Mutating a nanobody against an Asp23/Gls24 family protein

Our target is an Asp23/Gls24 family envelope stress response protein from an unclassified Ruminococcus: MNKIDNNTESCLYMSDEVITKTVSRAACSVSGVAAIAKAPADPIKLLAGKTNCGKIKIKLNGDVLFVSIAIVLKEGASAVETAERVQSTIKSAVQNTLGMAVARVDVKIVDIEV

Our starting nanobody, numbered sequentially and not by an antibody scheme, is: DVQLVESGGGLVQPGGSLRLSCAASGDIGIMLSMGWYRQAPGKQRELVATIFSSGTPAYADSVKGRFTISRDNAKNTVYLQMNSLRPEDTAVYYCNALIQLRPRIEFPYWGQGTLVTVSS

This is the structural model for those sequences.
Amino acid sequence: MNKIDNNTESCLYMSDEVITKTVSRAACSVSGVAAIAKAPADPIKLLAGKTNCGKIKIKLNGDVLFVSIAIVLKEGASAVETAERVQSTIKSAVQNTLGMAVARVDVKIVDIEV
Amino acid sequence: DVQLVESGGGLVQPGGSLRLSCAASGDIGIMLSMGWYRQAPGKQRELVATIFSSGTPAYADSVKGRFTISRDNAKNTVYLQMNSLRPEDTAVYYCNALIQLRPRIEFPYWGQGTLVTVSS
């Protein structure tokens, strides 16, 4: 019996860990990235005092992924250039490693490491 | 670049009120939200309240019902009305603005902070 999905709980769980690892490794490979943020970038989640696994968010809609990632920049790195390289590196890594299309990558810079 | 200038901090008795202001200037671009963080000595910085570009506010549980955030768009200024202040509200309060630098790229700007002391 397939429970494809009249409800949100069956959205996509089987590959979340693999996709998240691929995204994380790709982001950390970019020069200028100091770390993936440990707290969610979303102000509402921060206000609730909950640090769930919101630092990398992945949504599959049809056959296409939407990725959101929060990063800490290295001191002296260009915010725009680093973020754009994170976007392209994640798209390439997910496509090349997992064969999945990525519609967009949202990059949220939360801090600069000094 | 965006500059944030805070004002309104000071010493107040428990149960008292203060109103913080933060004026944004410079190349503001697309501002996604403005808000307030605070950091008490020896503690991590925590988000207190934020107001989104839509005008929708959000608050930490510890301040709901006591603090009100508002914005004057004409002045690019955000306010934090702090009522029923308690000694545990003592902290340096930092203004924060979240700016969209490019589509899908967000970056935070910070003020230098204003001290709020709640003490008899």

All the structures and effects here come from computation, and none from experiment.

We begin with p.Arg102Phe, as a result of which much predicted affinity is lost. In the binder's CDR3 loop, Arg102 rests against target Val80; with phenylalanine there, the complex cannot be modelled reliably. A rigid, bulky ring may be hard to accommodate, but that is an inference. The starting sequence remains our working design.

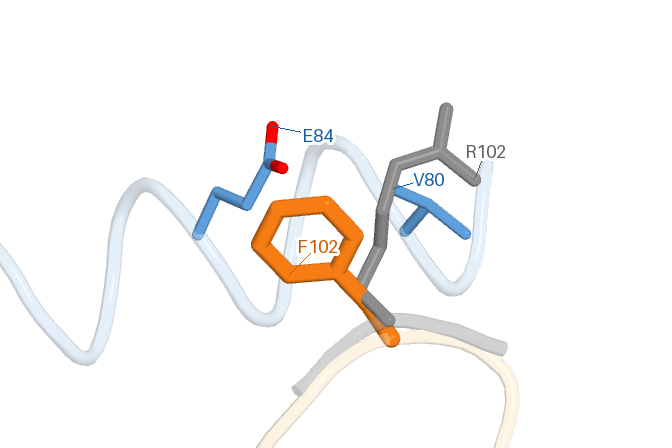
Here is p.Arg102Phe near target Val80 and Glu84, with the old side chain gray, the new one orange and target residues blue. Dashes in these pictures mark polar contacts in a single prediction; the text counts only contacts that most of the models share.

Next is p.Tyr59Leu, and its computed consequence for complex formation is no real difference. Either side chain at this CDR2 position only grazes target Leu47, so little seems to be at stake. We keep the tyrosine.

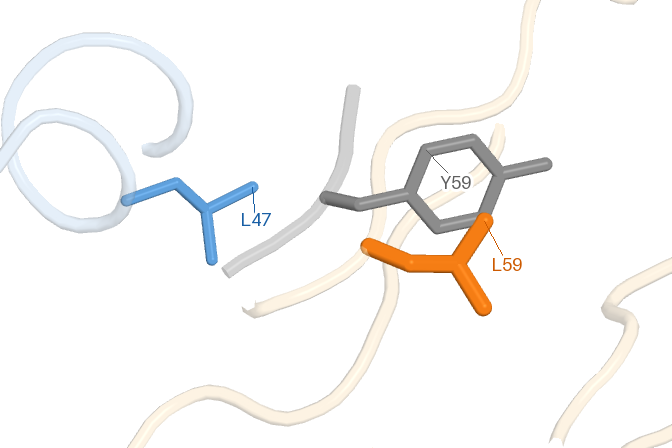
We see p.Tyr59Leu beside target Leu47.

When p.Met34Arg is introduced into the working design, predicted binding is essentially unchanged. Neither residue at this CDR1 position makes lasting contact with the target, which may be why even a new charge matters so little. Methionine stays.

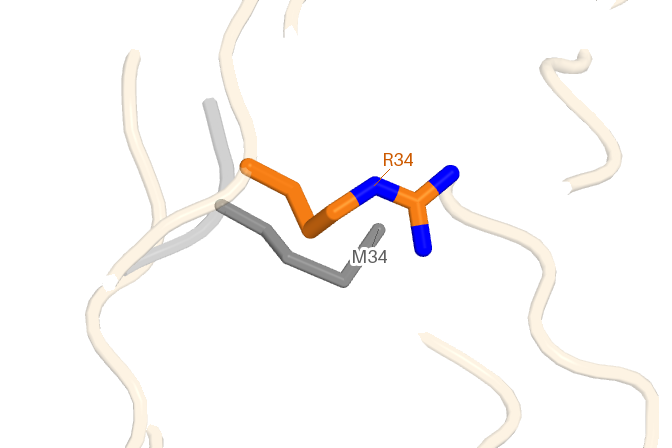
This is p.Met34Arg, with no target residue near enough to draw.

If p.Pro108Tyr is tested, it is expected to come out far ahead of the working design. The CDR3 proline lies against target Ile109 and Val110. Tyrosine keeps Val110, reaches target Pro40 and Lys108, and forms a backbone hydrogen bond with Ile109. Proline has no amide hydrogen and constrains the chain, so replacing it plausibly lets CDR3 pair further along the target's strand.

Elsewhere, binder Tyr37 now meets target Pro40 and hydrogen-bonds to the backbone of Ala41, and binder Thr50 meets target Pro43. In exchange, binder Leu47 leaves target Leu47, and binder Glu106 stops packing against target Lys108. We carry this variant forward.

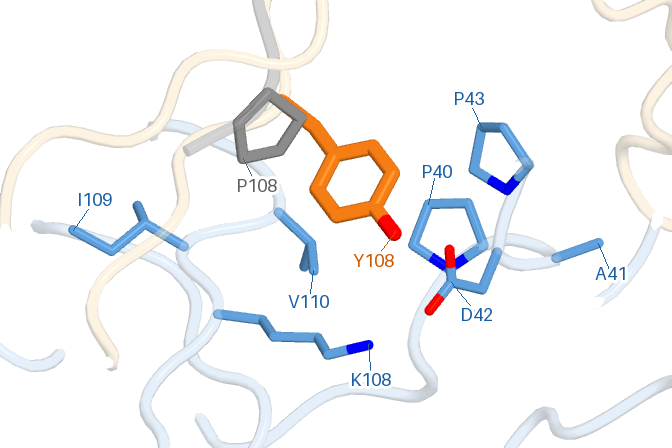
With the old binder laid onto the new pose, p.Pro108Tyr appears among target Pro40, Lys108, Ile109 and Val110.

The pair p.Phe52Leu/p.Tyr108His, compared with the working design, produces tighter predicted binding. In CDR2, leucine keeps the phenylalanine's contacts with target Pro43 and Leu47 but gives up Ile44. His108 retains the tyrosine's partners and its backbone bond, while binder Leu98 loses touch with target Pro43. These contacts do not explain the gain, and we cannot credit either mutation alone. Both join the working design.

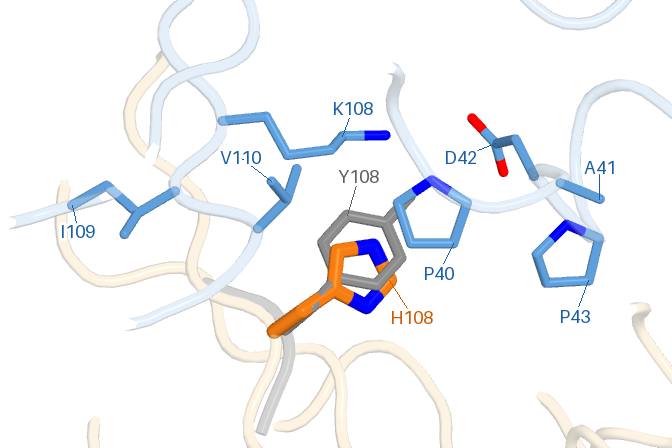
The p.Tyr108His mutation is shown with target Pro40, Lys108, Ile109 and Val110.

As a result of p.Leu52Asn, predicted affinity is lost. Leucine sits against target Pro43 and Leu47, whereas asparagine, similar in size but polar, finds no stable partner. This patch appears to want a hydrophobic side chain, and we keep Leu52.

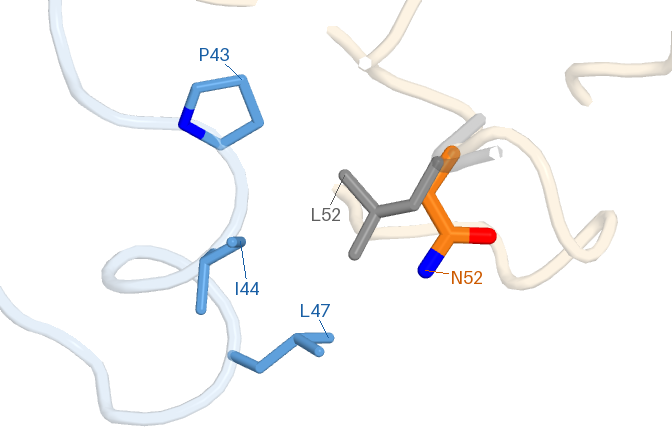
Here p.Leu52Asn faces target Pro43, Ile44 and Leu47.

Now take p.Leu101Lys, whose modelled consequence is a loss of binding. Leu101 in CDR3 leans on Val80 in a target helix, and lysine does not hold that contact. Its charged tip probably prefers water to a nonpolar surface. The leucine stays.

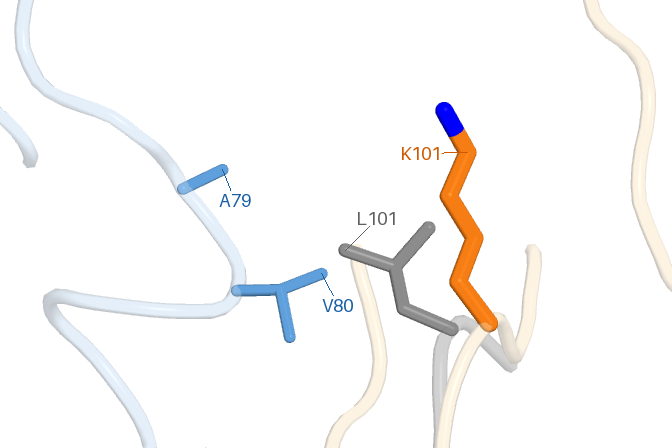
We see p.Leu101Lys near target Ala79 and Val80.

When p.Pro57Ser is introduced, computed binding is left about where it was. Proline and serine alike only brush target Leu47 from CDR2, which suggests the proline ring does little for the interface. We do not adopt the mutation.

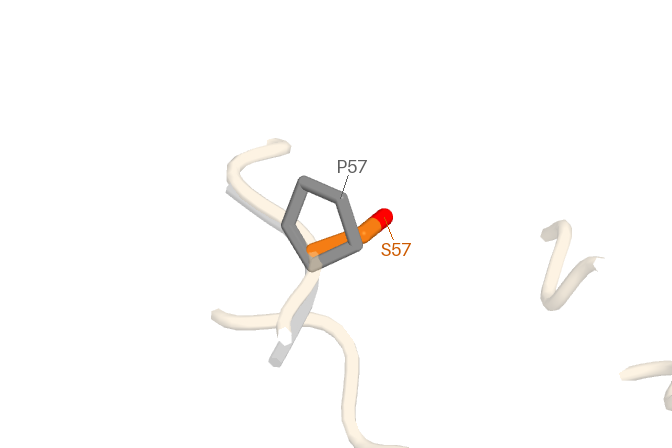
This view shows p.Pro57Ser without any target residues.

If we test p.Phe107Met, it is predicted to come out ahead of the working design. In CDR3, phenylalanine touches target Ala79, Ile109 and Ile112; methionine keeps only the isoleucines, and binder Leu47 loses its contact with target Leu46. A flexible hydrophobic chain may settle between the isoleucines more comfortably than a ring, though the contacts alone do not show why it helps. Met107 goes forward.

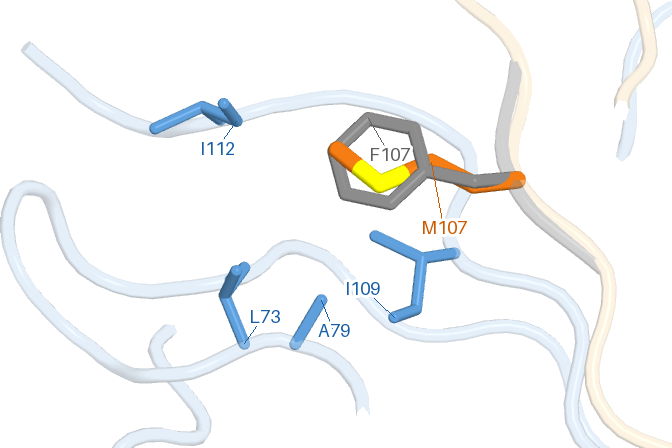
Target Leu73, Ala79, Ile109 and Ile112 surround p.Phe107Met.

The variant p.Thr56Pro/p.His108Tyr, compared with the working design, produces looser predicted binding. Position 56 in CDR2 has no steady partner before or after, and Tyr108 makes the same contacts as histidine. Around them, binder Tyr37 loses its hydrogen bond to target Ala41 and binder Trp110 leaves target Pro40, although binder Leu47 regains target Leu46. Either mutation could be behind these framework shifts, and we take neither.

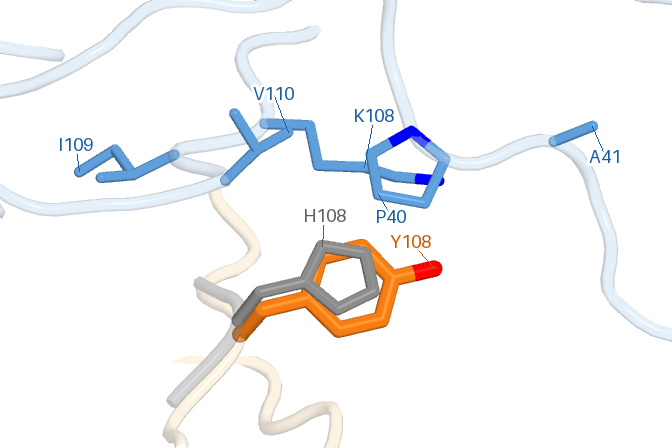
Here is p.His108Tyr with target Pro40, Ala41, Lys108, Ile109 and Val110.

As a result of p.Leu98Ile/p.His108Tyr, modelled affinity falls. In CDR3, Leu98 only skims target Lys108, while isoleucine rests on target Pro43, and binder Leu47 again picks up target Leu46. But target Lys108 loses both its packing with binder residue 108 and its salt bridge to binder Glu106. Both variants that restore tyrosine fall behind, which hints that histidine suits this site, although neither isolates it. The working design stands.

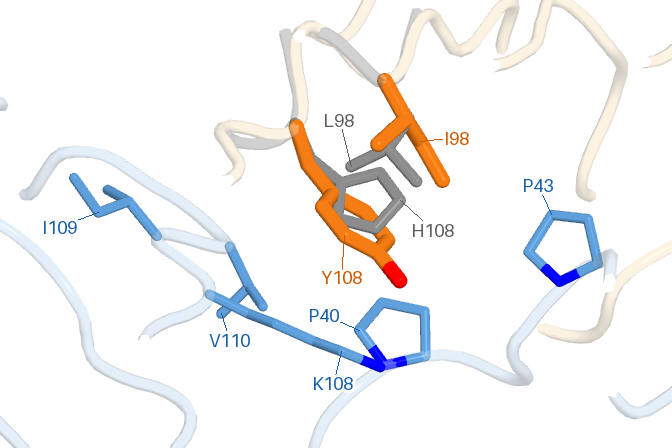
We see p.Leu98Ile/p.His108Tyr with target Pro40, Pro43, Lys108, Ile109 and Val110.

For p.Arg102Gly, the predicted consequence for complex formation is no appreciable difference. The contact with target Val80 disappears, and the backbone of binder Pro103 gains a hydrogen bond to target Gln87, perhaps in compensation. So arginine looks dispensable, and the earlier trouble with phenylalanine more likely came from adding the ring. We stay with Arg102.

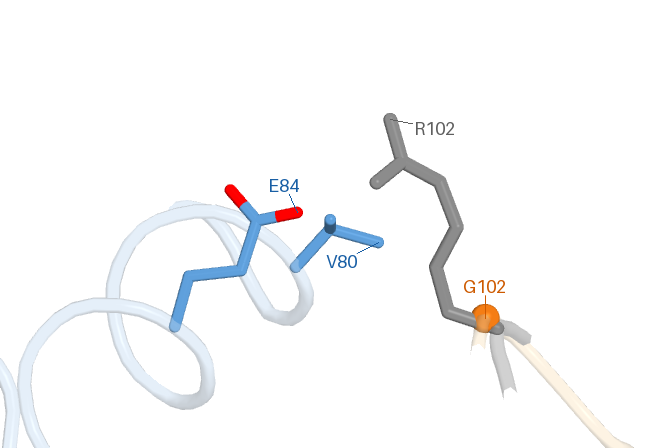
This is p.Arg102Gly near target Val80 and Glu84.

When p.Leu98Ile/p.Arg104His is introduced, predicted binding is weakened. Ile98 again reaches target Pro43. Binder Arg104, in CDR3, forms a salt bridge with target Asp106 despite lying close to the target's own Arg104. Histidine avoids that like-charge pairing and keeps the packing and the backbone bond to target Val107, but offers Asp106 a hydrogen bond in place of the bridge.

Binder Glu106 also trades its salt bridge with target Lys108 for simple packing, binder His108 leaves that lysine, and binder Tyr37 stops packing against target Pro40. Lost charge pairing is a plausible cause, but we cannot divide the blame, and both mutations are dropped.

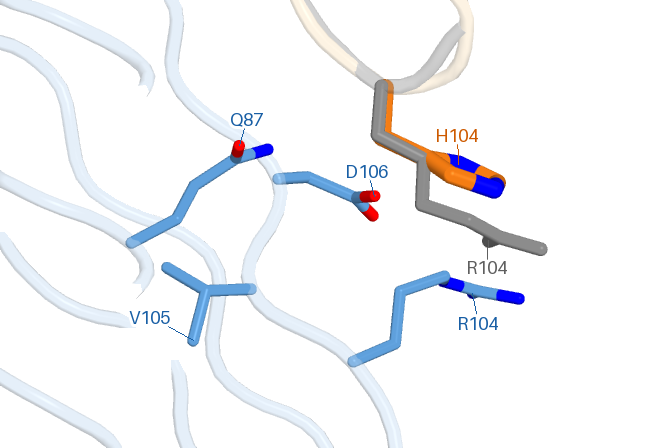
The p.Arg104His mutation appears with target Gln87, Arg104, Val105 and Asp106.

If p.Ile105Gly/p.Glu106His is tested, it is expected to fall far behind the working design. In CDR3, Ile105 lies on the target helix at Ala83 and Gln87, while Glu106 pairs its backbone with target Val107 and Ile109 and its charge with Lys108. The variant gives no trustworthy bound arrangement. Removing a hydrophobic side chain, loosening the backbone and deleting a charge could each contribute. We keep both original residues.

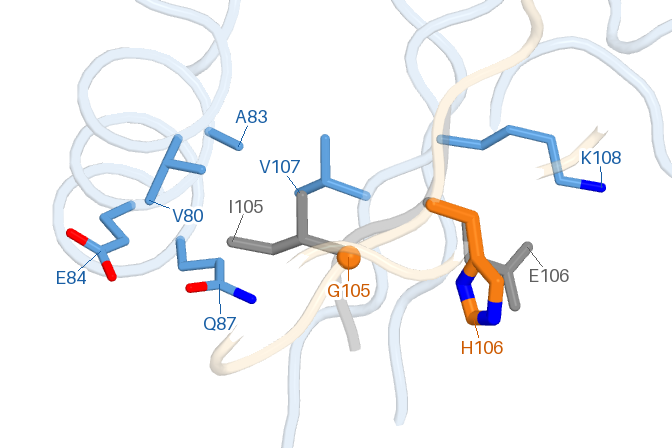
Laid onto the earlier design's pose, p.Ile105Gly/p.Glu106His is shown near target Ala83, Gln87, Val107 and Lys108.

Compared with the working design, p.Leu52Ile/p.Tyr59His produces about equivalent predicted binding. Leu52, which in the current model rests on target Ile44, gives way to an isoleucine resting on target Leu47. Position 59 holds no lasting contact either way. This fits a patch that accepts different hydrophobic shapes, and we leave the working design alone.

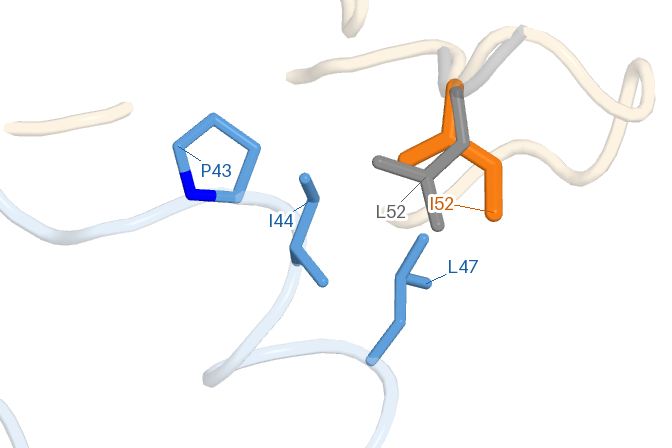
Here p.Leu52Ile faces target Pro43, Ile44 and Leu47.

As a result of p.Thr56Ile, computed affinity is neither gained nor lost. Neither side chain engages the target, so threonine stays. This does not clear the earlier proline at this position, since proline also restricts the backbone.

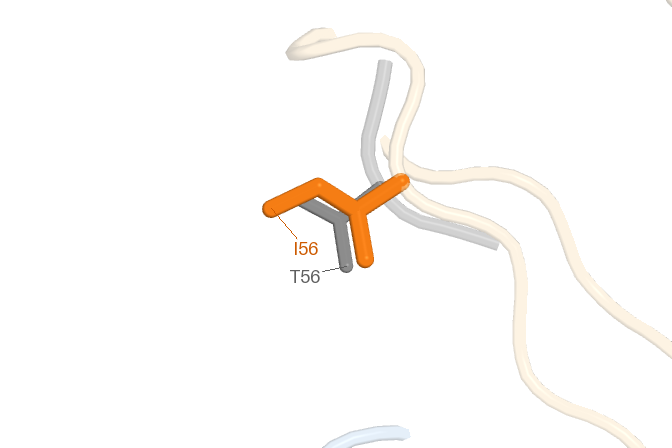
This is p.Thr56Ile, with no target residue in drawing range.

Consider p.Leu101Lys/p.Glu106Leu, whose predicted consequence is a large loss of binding. Leu101 normally covers target Val80, and Glu106 bonds to the target strand and bridges to its Lys108; the variant cannot be placed on the target with confidence. The lysine mutation was already harmful alone in an earlier working design. The larger drop suggests that losing the glutamate adds harm, though that is never tested by itself. Neither mutation is kept.

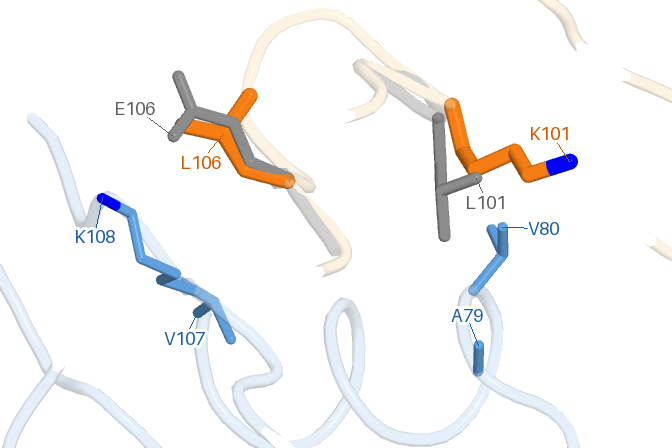
Laid onto the earlier design's pose, p.Leu101Lys/p.Glu106Leu appears with target Ala79, Val80, Val107 and Lys108.

Our best design overall therefore carries p.Phe52Leu/p.Phe107Met/p.Pro108His. Its interface is modelled with confidence, and it is predicted to bind far better than the start: DVQLVESGGGLVQPGGSLRLSCAASGDIGIMLSMGWYRQAPGKQRELVATILSSGTPAYADSVKGRFTISRDNAKNTVYLQMNSLRPEDTAVYYCNALIQLRPRIEMHYWGQGTLVTVSS

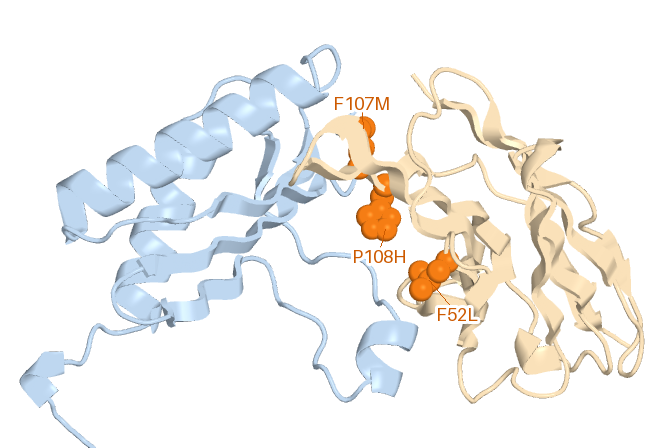
The whole complex shows the target in pale blue and the binder in pale orange, with side chains that differ from the start as orange spheres.

So what does this target want? The predictions favor a CDR3 that runs along its strand, with the backbone of binder residues 104, 106 and 108 bonding to target Val107 and Ile109. They favor histidine or tyrosine over proline at 108, perhaps histidine most, against target Pro40, Lys108 and Val110, with framework Tyr37 and Trp110 supporting it. Binder Arg104 and Glu106 seem worth keeping opposite target Asp106 and Lys108, although that evidence comes from paired mutations.

On either side, the predictions favor hydrophobic side chains: leucine at 101 for target Val80, methionine at 107 for target Ile109 and Ile112, leucine or isoleucine at 52 for the helix around target Ile44, and probably isoleucine at 105. They argue against asparagine at 52, lysine at 101, phenylalanine at 102 and stripping 105 and 106 of their bulk and charge together, and they show little to gain from the mutations tried at the peripheral positions 34, 56, 57 and 59.